Interviewer: A methionine on a strand of our target, the Escherichia coli putative protein YbeM, meets both a strand and a helix of a 65-residue minibinder.

The target sequence is: MMTTILTIHVPSTPGRAWNMLVALQAGNIVARYAKLHLYDAFAIQESRRVDAGNEIAPLLEVEGMKVGLMTCYDLRFPELALAQALQGAEILVLPAAWVRGPLKEHHWSTLLAARALDTTCYMVAAGECGNKNIGQSRIIDPFGVTIAAASEMPALIMAEVTPERVRQVRAQLPVLNNRRFAPPQLL

The starting binder is: MNIIAFPGSKDKKPPFAAINAPLKPGQVEKLVKFIEELDRKKYKDLSREELAKILSRKFKEIYNE

Folding the sequences together gives this model.
């Protein structure tokens, strides 16, 4: 059964909305995640019209693998990825409209690889391209290796994702077990 | 901003796809319908490479309409 993950804006109070990640299977919503970290930076203020989420979404199970849900600006906050990895995530997904700007492509590529390594998870990042957004979607394995990548141009990228690769990497690099700090907690 | 997780084909684990483009709601709906048709066994035995080619072709068709 195929799973489709996308973001929509869902009305909250008059004139406001949640930035909601939804997962669909057979036309049904099987997961929801309201974006925790609103993009209030670089002279942009998402919080003017969007309400922040207030919970880490439960992991989504896809073909026997556990999927952690993240959206765009969440990439800059290592705690969300880590919390989901500690709950058993093997894959992190990140739909994003990453805005163009100084060094933003460098931030994108650096943070995606870091989140995959920090958590020993696959990272599946779907970046919009266009006049305002950088594109450069990527699929990164648990060792931080990019195994599929797009340019700034419209494209579909694809890679195979396996629990065996996650287990192999975690056997060699057990960072989740070697931690000296408590798990992150949402405020 | 779309991520699609597909069922595995034969002995392969499910591939993940990411769409590097803004899709309008109507374009998303068309793509989802096409993917559902693929899932109905018509393309179930395709290799990852064959699936990627078919989906990339359909994505470009929908995106350029």
């Amino acid at each position: 059964m195929m799973t489709t993950i996308l973001t929509i804006h869902v009305p909250s109070t008059p004139g406001r909305a949640w930035n909601m990640l939804v997962a669909l299977q057979a036309g049904n919503i099987v997961a929801r995640y309201a974006k925790l970290h609103l993009y209030d930076a670089f002279a942009i203020q998402e919080s003017r019209r969007v309400d922040a989420g207030n919970e880490i979404a439960p992991l989504l199970e896809v073909e026997g693998m556990k999927v952690g849900l993240m959206t765009c600006y969440d990439l800059r906050f290592p705690e969300l990825a880590l919390a989901q990895a500690l709950q058993g995530a093997e894959i992190l997904v990140l739909p994003a409209a990453w805005v163009r700007g100084p060094l933003k492509e460098h931030h994108w590529s650096t943070l995606l690889a870091a989140r995959a390594l920090d958590t020993t998870c696959y990272m599946v990042a779907a970046g919009e391209c266009g006049n305002k957004n950088i594109g450069q979607s990527r699929i990164i394995d648990p060792f931080g290796v990019t195994i599929a990548a797009a340019s700034e141009m419209p494209a579909l990228i694809m890679a195979e994702v396996t629990p065996e690769r996650v287990r192999q990497v975690r056997a060699q690099l057990p960072v989740l077990n070697n931690r000296r700090f408590a798990p992150p907690q949402l405020l | 901003m779309n991520i699609i997780a597909f069922p595995g084909s034969k002995d392969k684990k499910p591939p993940f796809a990411a769409i590097n483009a803004p899709l309008k709601p109507g374009q998303v709906e068309k793509l989802v319908k096409f993917i559902e048709e693929l899932d109905r066994k018509k393309y179930k035995d395709l290799s990852r490479e064959e699936l990627a080619k078919i989906l990339s072709r359909k994505f470009k068709e929908i995106y350029n309409e």

How do they fit together?

Designer: The binder's first strand pairs with target Thr3 and Ile5, its second runs along target Ala155 to Ala159, and its helices add packing. Every structure and outcome here is computed, and nothing is measured.

Interviewer: Each round alters binder residues in the best design so far. First come Lys13→Thr and Arg48→Lys. Both originals touch target Glu160, and Lys13 also reaches Thr162 and Pro163. Do the changes reduce predicted affinity?

Designer: Yes, sharply, and no reliable pose emerges. Lost packing around Glu160 may contribute, but neither change is isolated.

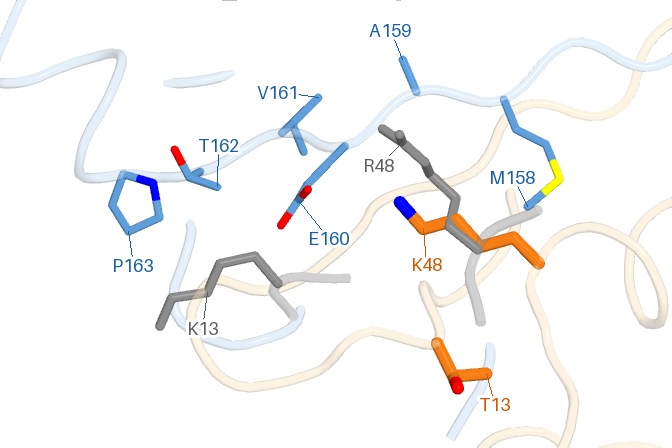
Arg48→Lys and Lys13→Thr, with old side chains gray, new ones orange, and target Met158 to Pro163 blue. Here and below, any dashes link polar atoms that lie close in one sampled model; the description keeps to bonds found in a majority of the models.

Interviewer: Phe6 grazes target Met2 and Glu63, while Ile19 rests on target Leu156. Are Phe6→Met and Ile19→Leu expected to increase affinity?

Designer: No, a large decrease is expected, with the binder's placement uncertain. Both strand positions stay hydrophobic, so shape may matter.

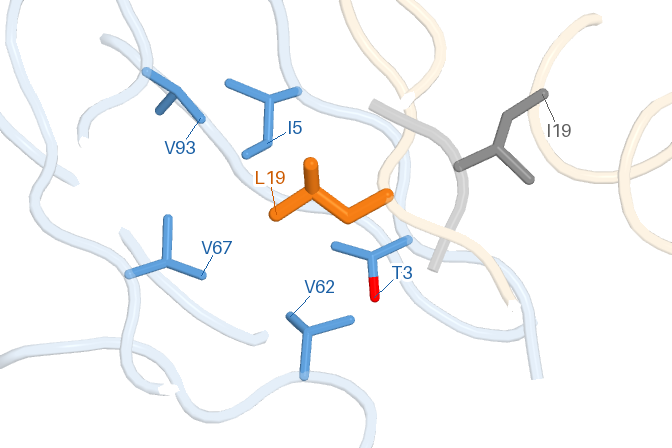
Ile19→Leu, with the old binder overlaid on the new pose, near target Thr3, Ile5 and Val62.

Interviewer: Asn20, on the second strand, hydrogen-bonds to target Ser137 and the backbone of Gln136, Ser151 and Met153. Does Asn20→Gln disrupt modelled association?

Designer: Yes, it does. Glutamine keeps those bonds but stops packing against Ser137 and Ala150, suggesting that the longer amide fits less well.

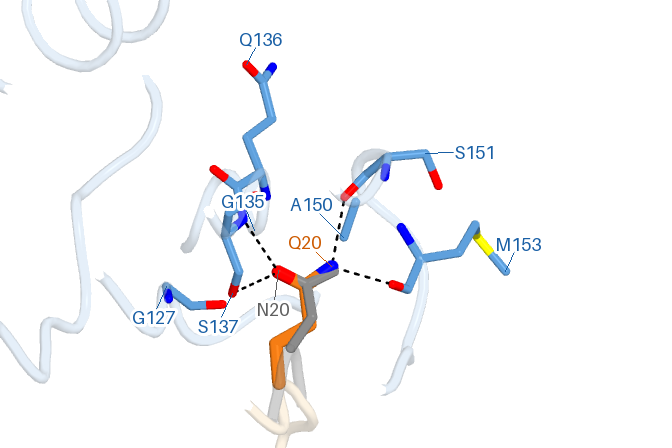
Asn20→Gln among target Gln136, Ser137, Ser151 and Met153.

Interviewer: Ala5 pairs with target Thr3, Ala18 sits against target Ala126 and Ile157, and Ala52 touches target Met158. Do Ala5→Thr, Ala18→Trp and Ala52→Met make a weaker or stronger predicted partner?

Designer: Much weaker, it appears, with no dependable pose. All add bulk, so crowding is plausible.

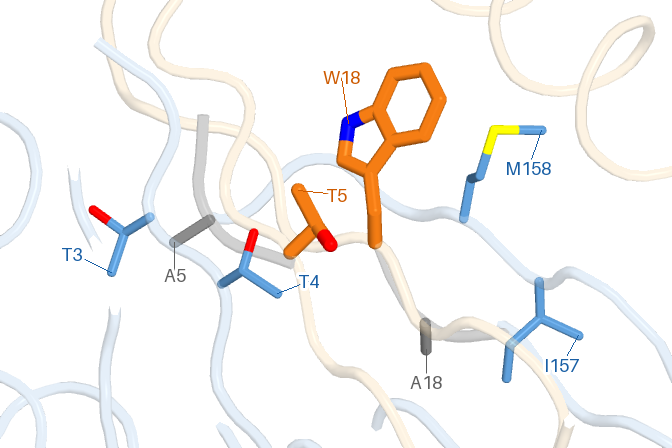
Ala18→Trp and Ala5→Thr, with the old binder overlaid on the new pose, near target Thr3 and Ile157.

Interviewer: Ala5→Gln, Asn20→Tyr and Ile35→Lys replace residues touching target Thr3, Ser137 and Met2, respectively. Is that expected to enhance or reduce affinity?

Designer: To reduce it greatly. No convincing complex forms, perhaps because both an amide's hydrogen bonds and a hydrophobic helix contact are given up.

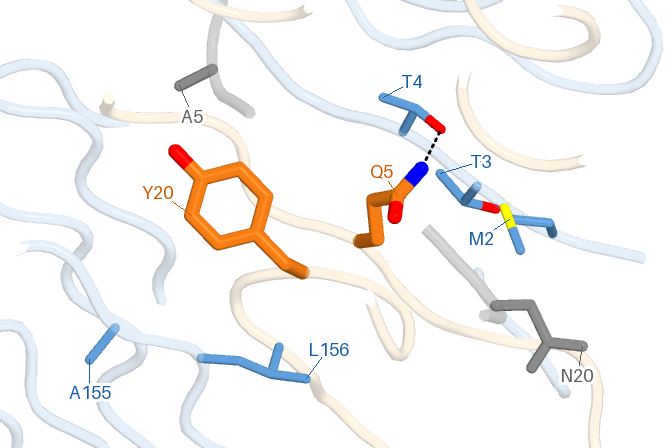
Asn20→Tyr and Ala5→Gln, with the old binder overlaid on the new pose, near target Thr3 and Ala155.

Interviewer: Ile4 skims target Met2 to Thr4, and Arg48 touches target Glu160. Are Ile4→Phe and Arg48→Lys a predicted gain, loss or neutral for binding?

Designer: A loss. Phe4 packs against target Met2 and Thr4, and Lys48 forms a salt bridge with Glu160. Contacts lost by binder Pro22 and Ala52 may outweigh these.

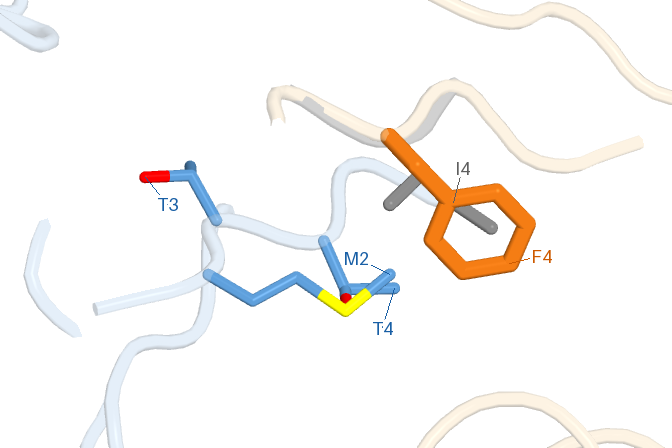
Ile4→Phe beside target Met2, Thr3 and Thr4.

Interviewer: Asn2 brushes target Ile5, Ile3 pairs with it and nestles against Val93, Val124 and Ala126, and Ala5 pairs with target Thr3. Do Asn2→Val, Ile3→Trp and Ala5→Thr reduce predicted affinity?

Designer: Yes, they reduce it. The pose shifts: Val2 takes over the Ile5 pairing, Trp3 moves to target Met2, and Thr5 has no lasting contact. The strand seems to slip by one residue, possibly because tryptophan cannot fit where isoleucine does.

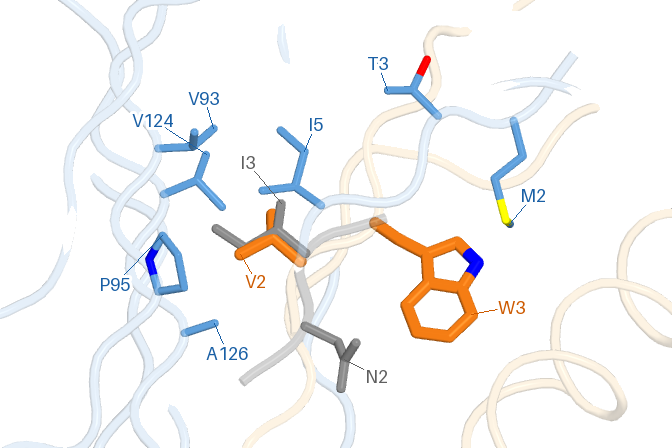
Asn2→Val and Ile3→Trp near target Met2, Ile5 and Val124.

Interviewer: Pro15 touches target Met158, and Ala21, in a loop, touches target Pro154. Are Pro15→Phe and Ala21→Met expected to increase affinity?

Designer: Yes, a large increase is expected, and both carry forward. Phe15 spans target Met158 and Glu160, while Met21 adds target Ala155. Broader packing may help, as may removing proline from a strand.

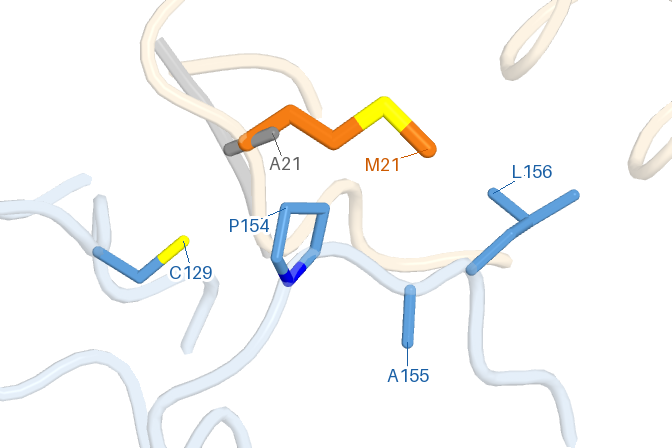
Ala21→Met beside target Pro154 and Ala155.

Interviewer: Gly26, in the first helix, has no consistent target contact. Does Gly26→Glu disrupt modelled association?

Designer: No, association is essentially unaffected, probably because glutamate makes no lasting contact either. Glycine stays.

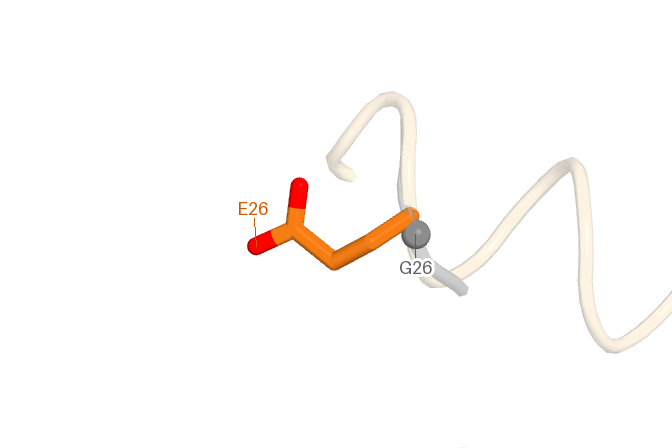
Gly26→Glu, with no target residue near enough to draw.

Interviewer: Ile4 and Gly8 only graze target Thr3 and Glu63, respectively. Do Ile4→Gln and Gly8→Tyr make a weaker or stronger predicted partner?

Designer: Weaker, it appears. Tyr8 leans on Glu63, but Gln4 displaces binder Ile3 from target Ile5 and Val93. A polar side chain probably suits that hydrophobic patch poorly.

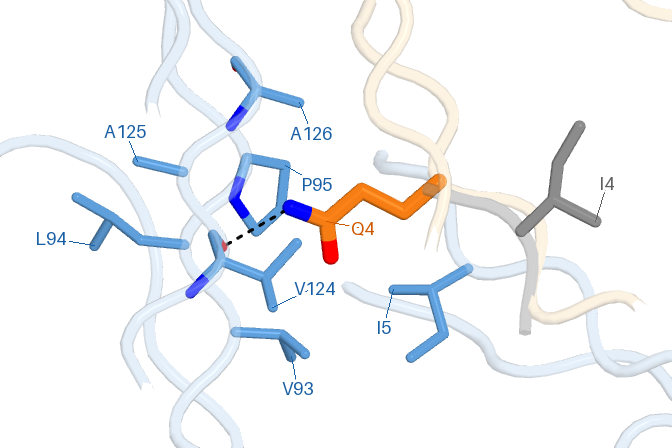
Ile4→Gln near target Ile5, Val93 and Val124.

Interviewer: Ala5 pairs with target Thr3, and Phe15 covers target Met158 and Glu160. Are Ala5→Leu and Phe15→Tyr expected to enhance or reduce affinity?

Designer: To reduce it greatly. Tyr15 keeps the ring's contacts, but Leu5 moves to target Met2, and binder Ile3 loses its pairing and packing. A slipped first strand is the likely cause.

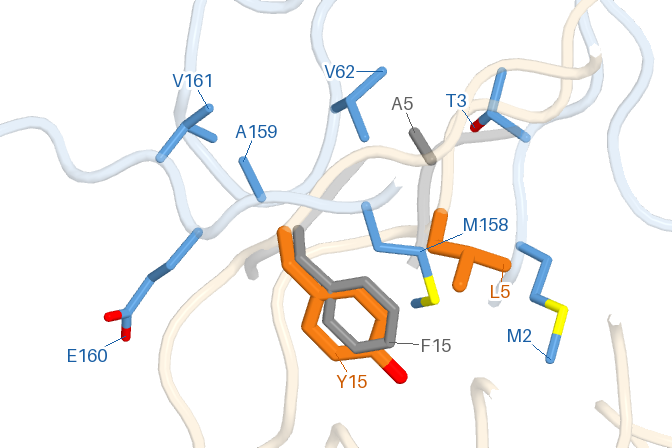
Phe15→Tyr and Ala5→Leu with target Met2, Thr3, Met158 and Glu160.

Interviewer: Phe15 has those same contacts, Met21 touches target Pro154 and Ala155, and Pro22 meets target Glu128 and Cys129. Are Phe15→Tyr, Met21→Ala and Pro22→Gly a predicted gain, loss or neutral?

Designer: A large loss. Tyr15 holds its place, but the loop hardly reaches the target and binder Ile3 is dislodged again. Glycine may leave the loop too flexible.

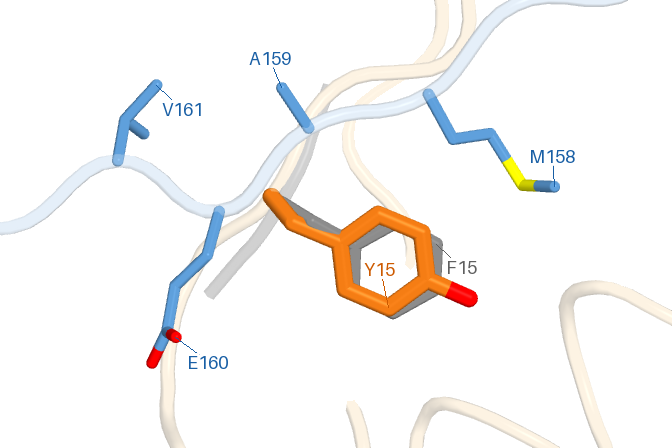
Phe15→Tyr beside target Met158 and Glu160.

Interviewer: Now Asn2→Met accompanies Phe15→Tyr and Met21→Ala. Asn2 lightly touches target Ile5, Leu6 and Ala126, and the others start as before. Does this set reduce predicted affinity?

Designer: No, it raises it, and all three carry forward. Binder Met2 lies against target Thr4, Tyr15 against Met158 and Glu160, and Ala21 against Pro154. The contrast with the previous round points to the new methionine, the retained Pro22, or both.

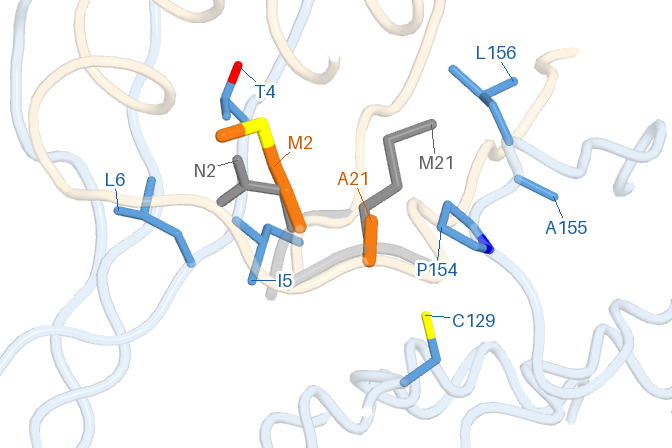
Met21→Ala and Asn2→Met with target Thr4 and Pro154.

Interviewer: Asn20 still holds its hydrogen-bond network around target Ser137. Is Asn20→Tyr alone expected to increase affinity?

Designer: No, a large decrease is expected. Tyrosine bonds instead to the backbone of target Glu128, Cys129 and Gly130. Its ring is probably too big for asparagine's niche.

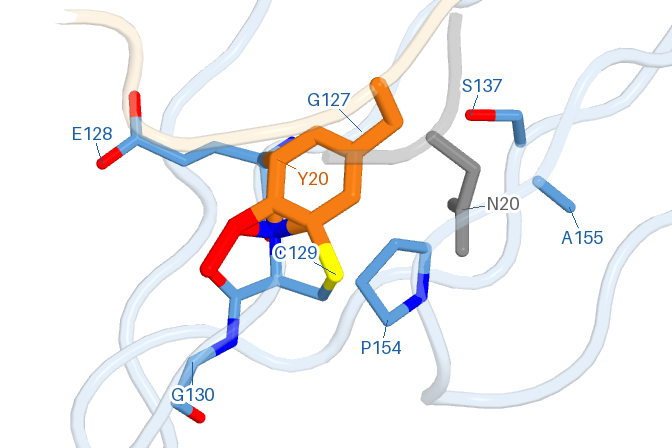
Asn20→Tyr near target Glu128, Cys129 and Ser137.

Interviewer: Ala5 pairs with target Thr3, and Ala52, in the second helix, touches target Met158. Do Ala5→Leu and Ala52→Leu disrupt modelled association?

Designer: No, it is about the same, so the pair is not kept. Leu5 adds packing with target Thr3, Val62 and Met65, and Leu52 stays on Met158. The contacts don't explain the lack of benefit.

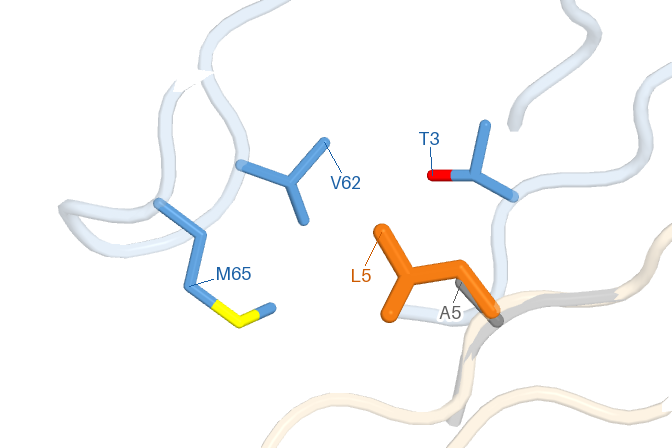
Ala5→Leu beside target Thr3, Val62 and Met65.

Interviewer: Ile4 brushes target Met2 and Thr3, while Tyr15 covers target Met158 and Glu160. Do Ile4→Phe and Tyr15→Ile make a weaker or stronger predicted partner?

Designer: Apparently neither, and they are not kept. Phe4 gains target Thr4 while Ile15 retains only Met158, so gains and losses may cancel.

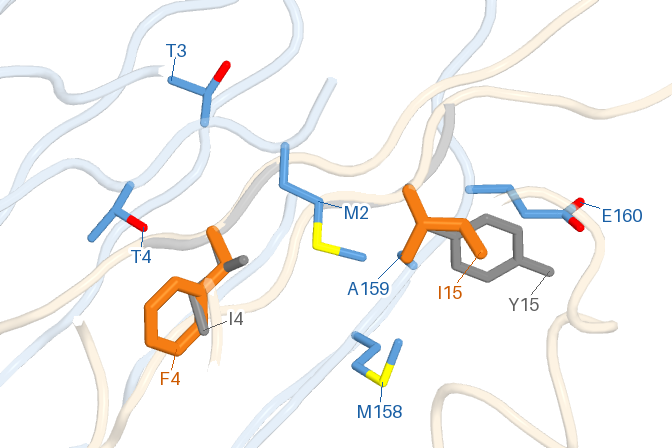
Tyr15→Ile and Ile4→Phe with target Thr4, Met158 and Glu160.

Interviewer: Ala52 still touches target Met158. Is Ala52→Leu alone expected to enhance or reduce affinity?

Designer: To enhance it, and it carries forward. Leucine probably covers the hydrophobic methionine better, and binder Lys13 gains a salt bridge with target Glu160. This suggests that Leu5 offsets the benefit when the two come together.

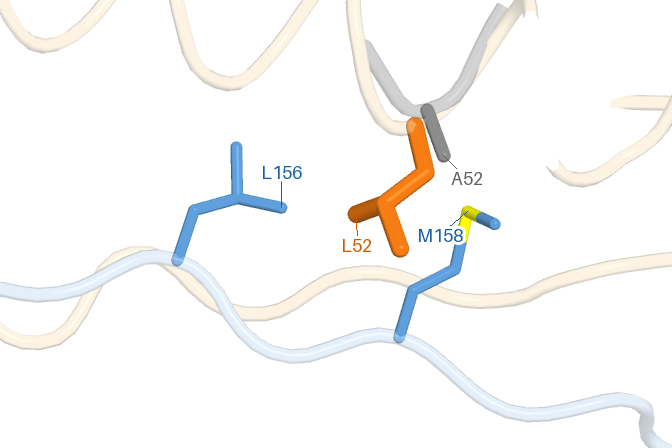
Ala52→Leu beside target Leu156 and Met158.

Interviewer: Ala5 pairs with target Thr3, and Glu36, in the first helix, hydrogen-bonds to the backbone of target Gly27. Are Ala5→Lys and Glu36→Leu a predicted gain, loss or neutral?

Designer: A loss. Lys5 forms a salt bridge with target Glu63, and Leu36 rests on target Ala26 and Gly27. That may not repay losing both the hydrogen bond and binder Lys13's salt bridge.

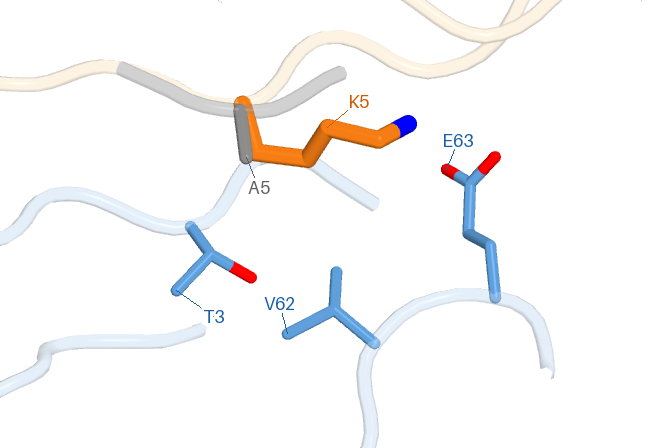
Ala5→Lys near target Thr3, Val62 and Glu63.

Interviewer: Which design is best overall?

Designer: The one carrying Asn2→Met, Pro15→Tyr and Ala52→Leu, predicted to bind far better than the start: MMIIAFPGSKDKKPYFAAINAPLKPGQVEKLVKFIEELDRKKYKDLSREELLKILSRKFKEIYNE

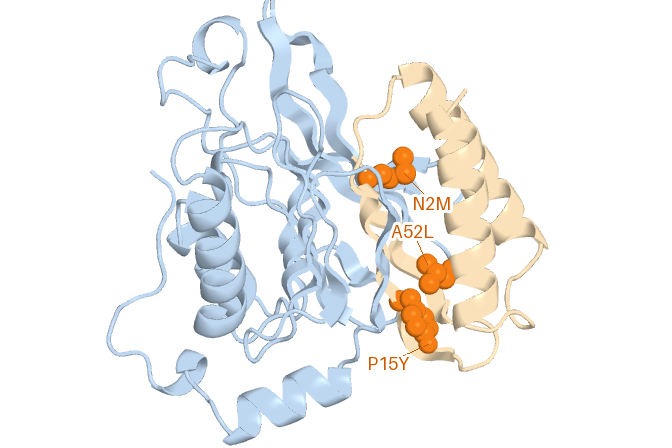
The final complex, with the target pale blue, the binder pale orange, and side chains that differ from the start as orange spheres.

Interviewer: What does this target want from a binder?

Designer: The predictions favor two strands paired in register with the target's own. On the first, Ile3 supplies a branched hydrophobic side chain for target Val93 and Val124, and position 5 is best left small. On the second, Phe16 lies against target Ile91 and Val161, Ala18 sits against target Ile157, and Asn20 offers a short amide to the backbone around target Ser137.

Around target Met158, they favor leucine at binder position 52 and a sizeable side chain such as tyrosine or phenylalanine at 15, though that position never changes alone. Binder Lys13 and Pro22 seem worth keeping, with the same caveat. They argue against enlarging Asn20, and against any combination that pushes Ile3 off its patch, even when new contacts appear elsewhere.